Designing a minibinder for a GatB/YqeY domain protein

This site poses a problem of mixed chemistry: a patch of methionine, valine and glycine, mostly on helices, is ringed by lysines and arginines. A binder has to cover a nonpolar centre while accommodating a positively charged rim. The target is a GatB/YqeY domain-containing protein from an Anaerolineae bacterium, and the sequence may represent just one domain.

Target sequence: MATEQAAQRSLEERLLADTQAAMRSGDVARRDILRMMRAAVHNEEVARRGKLDDAAVVEVLRRELKKREEALLLFQQGKRDDLVAKARNEIEIISSYLPSQLGPEEVERIVREVAQELGATDQRQMGQVMKAVMPRLKGLADGKLVNETVRRVLANKG

Starting binder, 66 residues: SVEERLRELVEELNDLFASGPSEEAMRRIHRRVRRFIDENGDAVEDQDKFEELKAFLWFLEQNLNQ

This is the structural model for those sequences.
Amino acid sequence: MATEQAAQRSLEERLLADTQAAMRSGDVARRDILRMMRAAVHNEEVARRGKLDDAAVVEVLRRELKKREEALLLFQQGKRDDLVAKARNEIEIISSYLPSQLGPEEVERIVREVAQELGATDQRQMGQVMKAVMPRLKGLADGKLVNETVRRVLANKG
Amino acid sequence: SVEERLRELVEELNDLFASGPSEEAMRRIHRRVRRFIDENGDAVEDQDKFEELKAFLWFLEQNLNQ
Repeated sequence: MATEQAAQRSLEERLLADTQAAMRSGDVARRDILRMMRAAVHNEEVARRGKLDDAAVVEVLRRELKKREEALLLFQQGKRDDLVAKARNEIEIISSYLPSQLGPEEVERIVREVAQELGATDQRQMGQVMKAVMPRLKGLADGKLVNETVRRVLANKG
Repeated sequence: SVEERLRELVEELNDLFASGPSEEAMRRIHRRVRRFIDENGDAVEDQDKFEELKAFLWFLEQNLNQ
């Protein structure tokens, strides 16, 4: 049952397939947004000289999302309703490919688990904890929240 | 040496993040970390410590580029 049809596509493969579907359906706005997303991923792959895994693709797409959110605020201030509507649609589409960000409670749970696995009890082990949590939290949690959580967890274990 | 500089940077980052660093302190060490990686990254032998440094770099950039 979880076989050929459950075979996982990468996020990059999903973006390609959805771009092709938007071209066939004539959904020009969706096609253009998806092409922009794929271009951003490709540019990062060139910079890193290699394919991105899904976590890295999510990170790229979150940067693109933040750019549109900042632009939306400026368009609202300038009363450019046409640009506001376009930005909102772009934000909605980009967001639909991103996992929900983890909240403070889940981040703390993961940080405590990692610290326990490492036996980390000292602020001087912060780099070790940060290295270990990155694979689980990169692209899924706000980095400032993660940093503050690690600091707090190690301070309380001491 | 490269390995001594790496150890010193990671130790400094551990101390800095333990104290809740100011934005100015983070900007200063961020420049030093970027410079170290750009000038010495290919020469690093201790890859575990280098990965710790790169994890700190990621967190610095999250805090500074937001």

All structures and effects described here are model predictions, untested by experiment.

The binder starts with its first and third helices against the target. Each candidate is made from the baseline, the best design so far, and compared with it.

Candidate 1. The E11D/F17Y variant is predicted to associate less readily than the baseline. Shortening binder Glu11 to Asp loses the salt bridge to target Arg124. Tyr17 still rests on the target's Met126 and Asn147 but lacks the backbone hydrogen bond that Phe17 makes to Arg151. Either loss could be responsible.

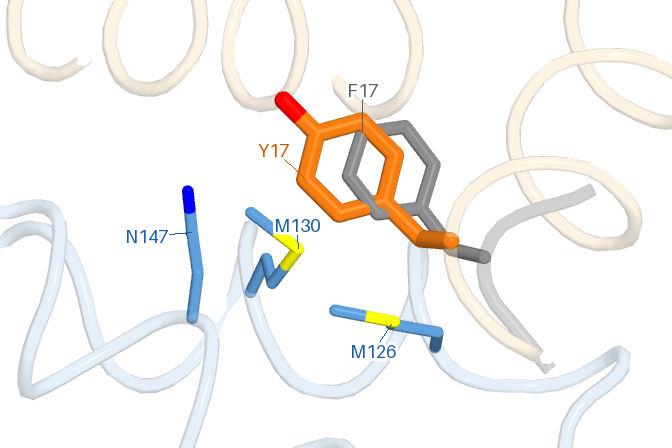
F17Y near target Met126, Met130 and Asn147, with the old side chain in gray, the new one in orange and target residues in blue. Each close-up shows one of several predicted models, with close polar atoms joined by dashes; the description keeps to bonds found in a majority of the models.

Candidate 2. With G20D/N63S, predicted affinity stays about where it was. Binder Gly20 only grazes target Arg151, whereas Asp20 forms a salt bridge with it, perhaps too exposed to be worth much. Binder Asn63 brushes the target's Lys144 and Asn147, and Ser63 only Lys144. Neither mutation is kept.

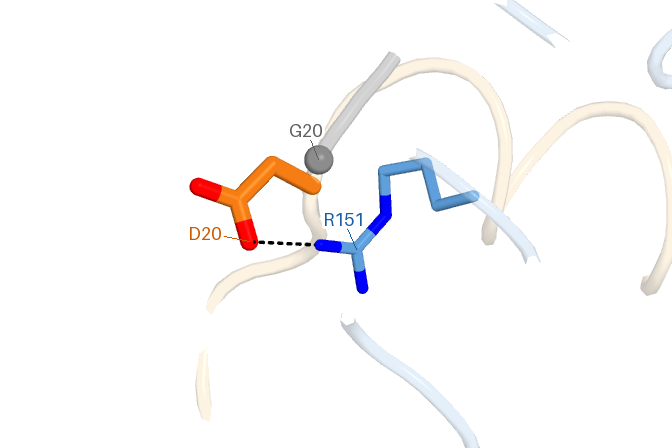
G20D beside target Arg151.

Candidate 3. In the modelled complex, P21R/F56L binds less favorably than the baseline. Replacing the noncontacting binder Pro21 with Arg puts a positive charge near target Arg151. Binder Phe56 covers the target's Met126, Gly127 and Met130, while Leu56 reaches only Gly127, and neighbouring contacts also slip. Repulsion and thinner packing are both plausible causes.

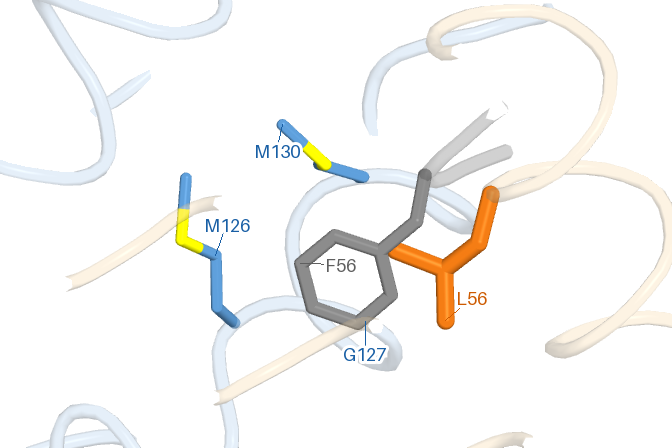
F56L with target Met126, Gly127 and Met130.

Candidate 4. A18G/E52D is expected to associate far less readily, and no reliable complex emerges. In the baseline, binder Ala18 touches target Gln123, and binder Glu52 lies along the target's Gly127, Gln128 and Lys131. Both mutations shorten a contacting side chain and favor helix less, so either may be at fault.

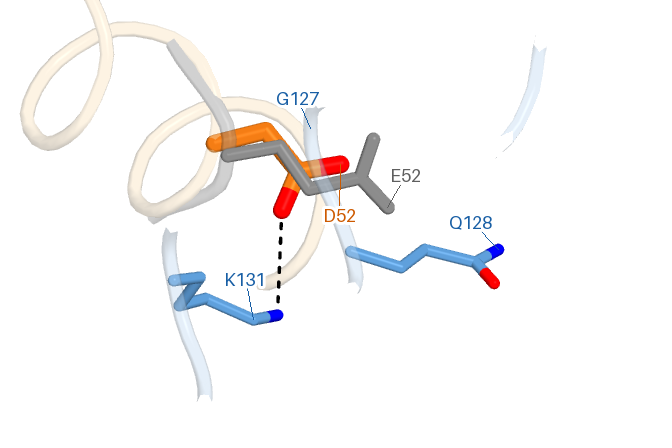
E52D with target Gly127, Gln128 and Lys131.

Candidate 5. With D15Q/D48W, predicted affinity falls sharply and the binder's placement becomes uncertain. Binder Asp15 and Asp48 make only glancing contact with target Arg124 and Lys131, respectively, which hardly explains so large an effect. Removing two acids near a basic rim may matter, as may the bulk of tryptophan.

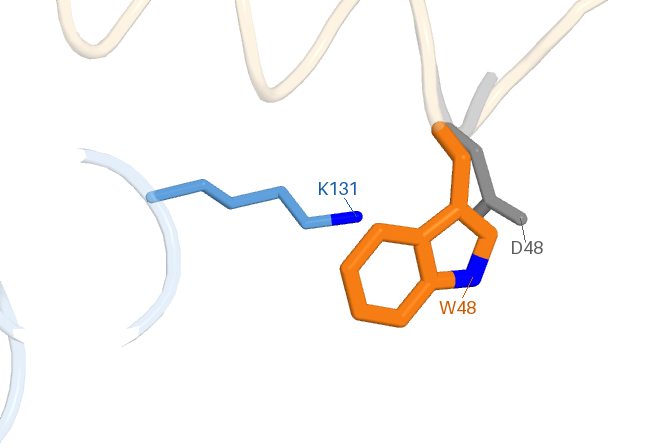
D48W near target Lys131, with the variant laid onto the earlier design's pose.

Candidate 6. In simulations, F59L/Q62L is predicted to bind more favorably, and it becomes the baseline. Binder Leu59 keeps Phe59's contacts with target Met130, Val146 and Asn147 but gives up Met134 and Gly143. Leu62, like Gln62, sits on Gly143. Binder Phe56 loses Met130, but Trp58 gains both Met130 and Leu137, and Asn63 hydrogen-bonds to the Gly143 backbone. The leucines may let the helix settle better against the nonpolar patch, though their contributions cannot be separated.

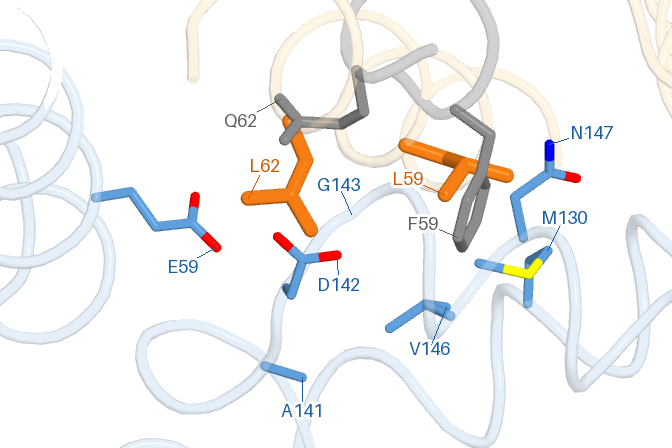
F59L/Q62L with target residues including Met130, Gly143, Val146 and Asn147.

Candidate 7. The L62W/Q66N variant is predicted to associate much less readily. Binder Trp62 spreads beyond target Gly143 to the target's Glu59, Arg62, Ala141 and Asp142. Where binder Gln66 skims target Arg63, Asn66 makes a backbone hydrogen bond to target Lys66. However, binder Trp58 loses Leu137 and binder Leu59 loses Val146, suggesting that the new edge contacts come at the expense of central packing.

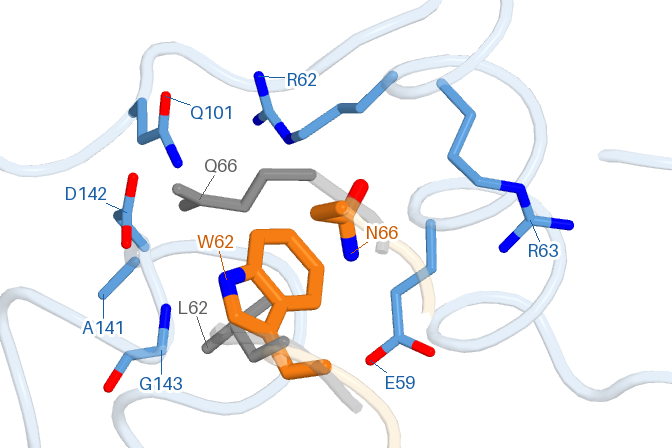
L62W/Q66N with target residues including Glu59, Arg62, Arg63 and Gly143.

Candidate 8. With P21A/E52Q, predicted affinity rises, and both mutations are carried forward. Binder Ala21 loses Pro21's faint contact with target Asn147, while Gln52 meets the same target residues as Glu52: Gly127, Gln128 and Lys131. The contacts do not explain the gain, but position 52 apparently needs no negative charge.

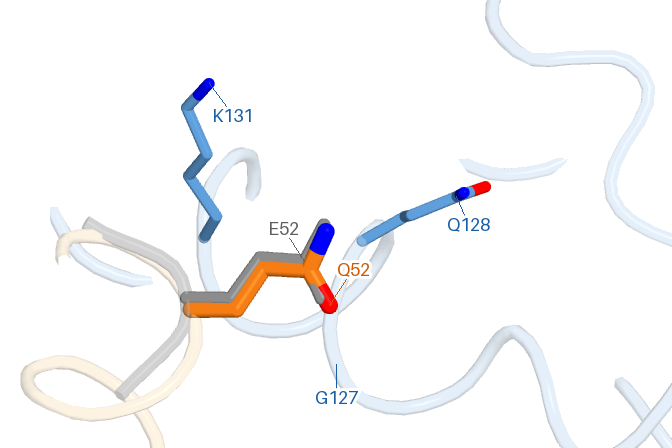
E52Q with target Gly127, Gln128 and Lys131.

Candidate 9. In the modelled complex, S1G/E3D binds about as favorably as the baseline and is not retained. Both positions lie at the binder's N-terminus, with no lasting target contact before or after.

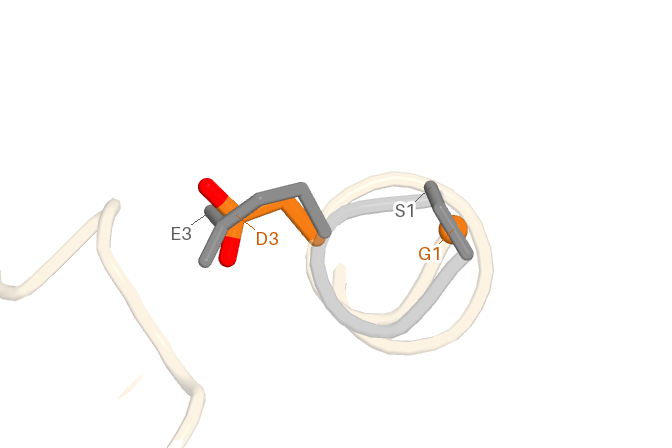
S1G/E3D, with no target residue close enough to draw.

Candidate 10. D48A/L59E is expected to associate far less readily, with no dependable binding arrangement. Binder Asp48 by now forms a salt bridge to target Lys131, which alanine cannot make. Glu59 would put a charge where binder Leu59 meets target Met130, Val146 and Asn147. Burying that charge is probably costly, although the missing bridge may contribute.

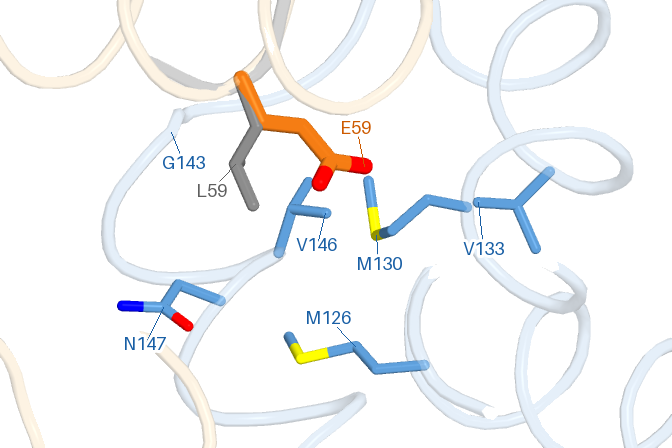
L59E near target Met130, Val146 and Asn147, with the variant laid onto the earlier design's pose.

Candidate 11. With I29L/L60I/N63L, computed affinity is essentially unchanged, so the baseline stands. Binder positions 29 and 60 stay clear of the target. Leu63 exchanges Asn63's hydrogen bonds to the backbone of target Gly143 and Lys144 for packing against both residues and Asn147, while binder Ala55 shifts from Lys131 to Met134. The trade may be roughly even.

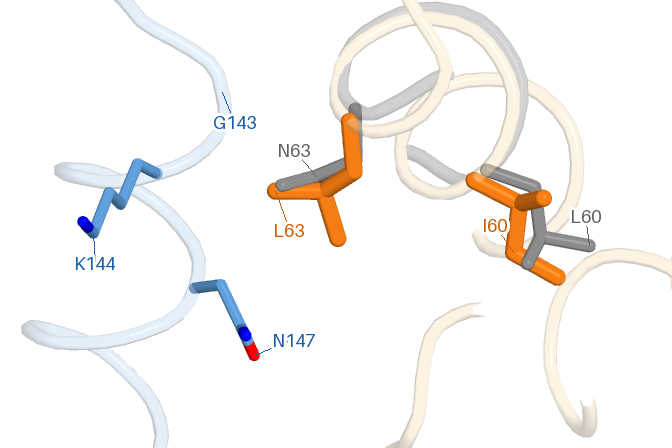
N63L/L60I with target Gly143, Lys144 and Asn147.

Candidate 12. In simulations, R31A/A43R is predicted to bind about as well as the baseline, and it is set aside. The pair relocates a positive charge along the binder's second helix, and neither position engages the target in either form.

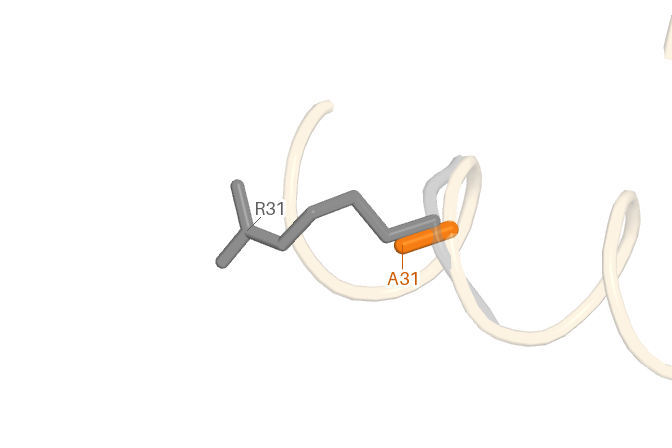
R31A, with no target residue close enough to draw.

Candidate 13. The A25V/E61D/N63L variant is predicted to associate more readily and becomes the baseline. Binder Leu63 again replaces backbone hydrogen bonds with packing on target Gly143, Lys144 and Asn147, and binder Ala55 leaves Lys131. Positions 25 and 61 have no steady target contact before or after. Since N63L also appears in the neutral candidate 11, the gain may depend on its companions, in a way the contacts do not reveal.

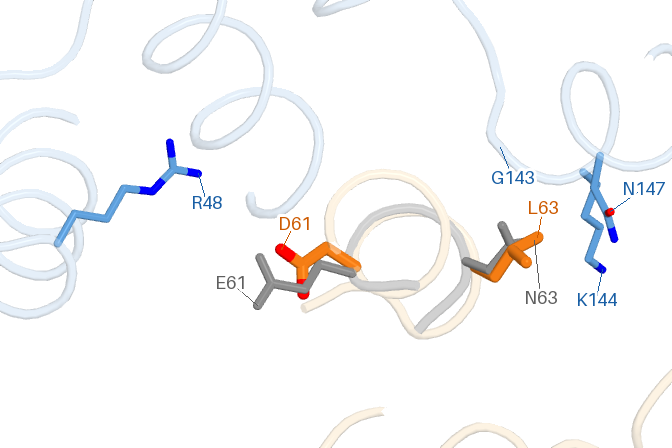
N63L/E61D with target Arg48, Gly143, Lys144 and Asn147.

Candidate 14. With M26Q/R27E/L62V, predicted affinity drops steeply. Binder Val62 stays on target Gly143 and adds a backbone hydrogen bond to target Lys66, and binder Gln52 gains one to the Gln128 backbone. As in candidate 7, however, binder Trp58 loses Leu137 and Leu59 loses Val146; Leu63 also leaves Gly143. Leucine at 62 may seat this helix better than either a bulkier or a shorter, β-branched residue. The mutations at 26 and 27, off the interface, could also affect the fold.

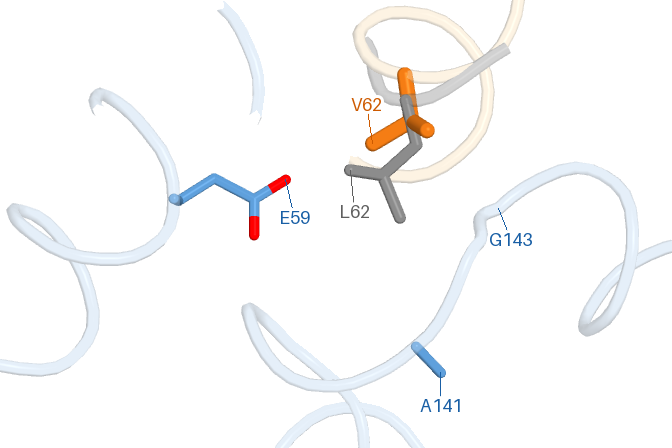
L62V with target Glu59, Ala141 and Gly143.

Candidate 15. As modelled, Q52Y/L59P binds far less favorably and finds no convincing position. Proline probably disrupts the third helix just where binder Leu59 meets target Met130, Gly143, Val146 and Asn147. Tyrosine may also be too bulky for binder Gln52's place along target Gly127, Gln128 and Lys131.

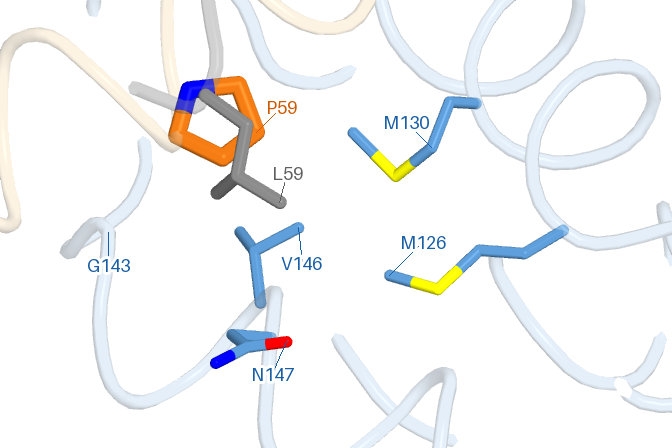
L59P near target Met130, Gly143, Val146 and Asn147, with the variant laid onto the earlier design's pose.

Candidate 16. D15A/E51R is expected to associate much less readily, and the complex cannot be placed with confidence. Alanine removes the salt bridge that binder Asp15 now makes to target Arg124. Arginine reverses the charge of binder Glu51, which lies against target Lys131, and is likely to be repelled there.

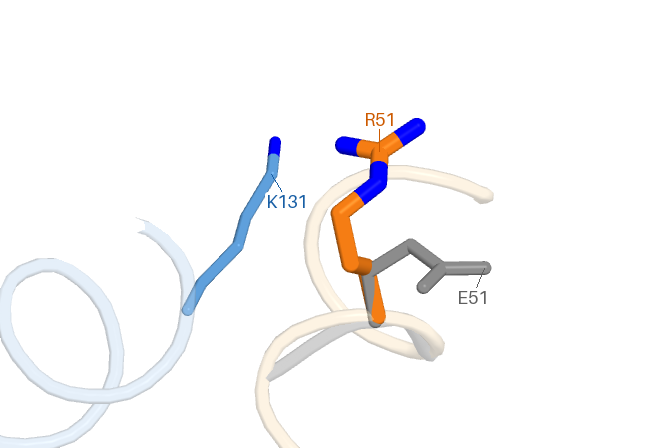
E51R near target Lys131, with the variant laid onto the earlier design's pose.

Candidate 17. With D15L/E51D, predicted affinity holds about level, and the baseline is retained. Binder Leu15 loses the bridge to target Arg124, while Asp51, like Glu51, keeps an acid against target Lys131. The bridge therefore looks dispensable, which points to E51R as the likelier problem in candidate 16 and D48W in candidate 5, although neither is tested alone.

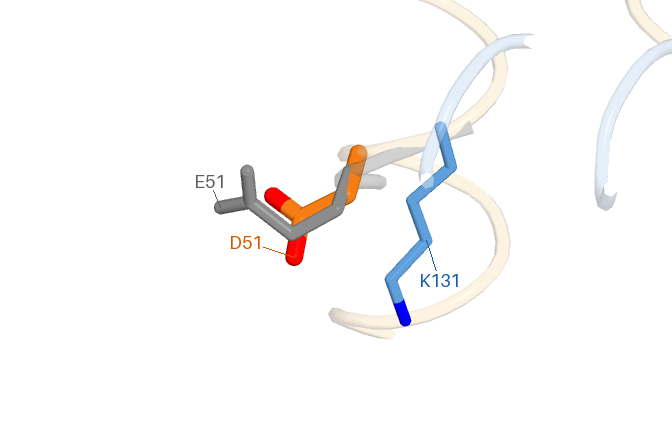
E51D beside target Lys131.

The best design overall is candidate 13, which carries P21A/A25V/E52Q/F59L/E61D/Q62L/N63L. It is predicted to bind far better than the starting design, with a confidently modelled interface.

Final binder: SVEERLRELVEELNDLFASGASEEVMRRIHRRVRRFIDENGDAVEDQDKFEQLKAFLWLLDLLLNQ

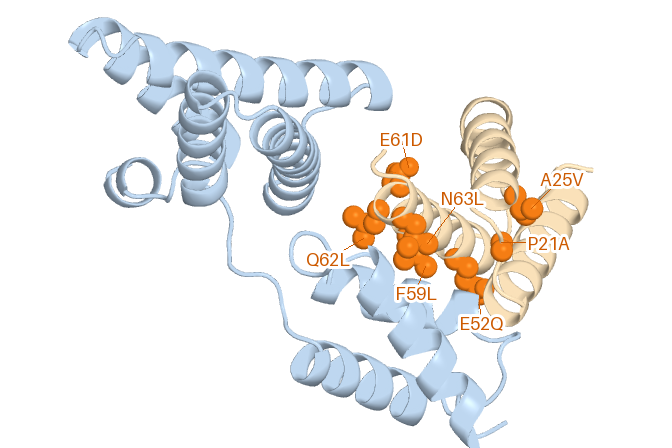
The final complex, with the target in pale blue, the binder in pale orange and side chains that differ from the start as orange spheres.

The predictions favor a binder whose third helix lays nonpolar side chains across the target's central patch. Binder Ala55 and Trp58 cover target Met130 and Met134, with Trp58 also reaching Leu137 and hydrogen-bonding to target Glu59. Phe56 covers target Met126 and Gly127, and leucines at 59, 62 and 63 gather around Gly143, with Leu59 extending to Val146. On the first helix, Asn14 hydrogen-bonds to the target backbone at Arg124 and Gly127, and Phe17 rests on Met126 and Asn147.

At the rim, the predictions favor acids at binder 48 and 51 facing target Lys131, with glutamine at 52, and support keeping Glu11 and Ala18. Because mutations come in groups, the cautions are inferences: avoid positive charge near target Lys131 or Arg151, charge or proline at binder 59, shorter side chains at 52 and 56, and tryptophan or valine at 62. Extra edge contacts appear to be worth little if the central packing loosens.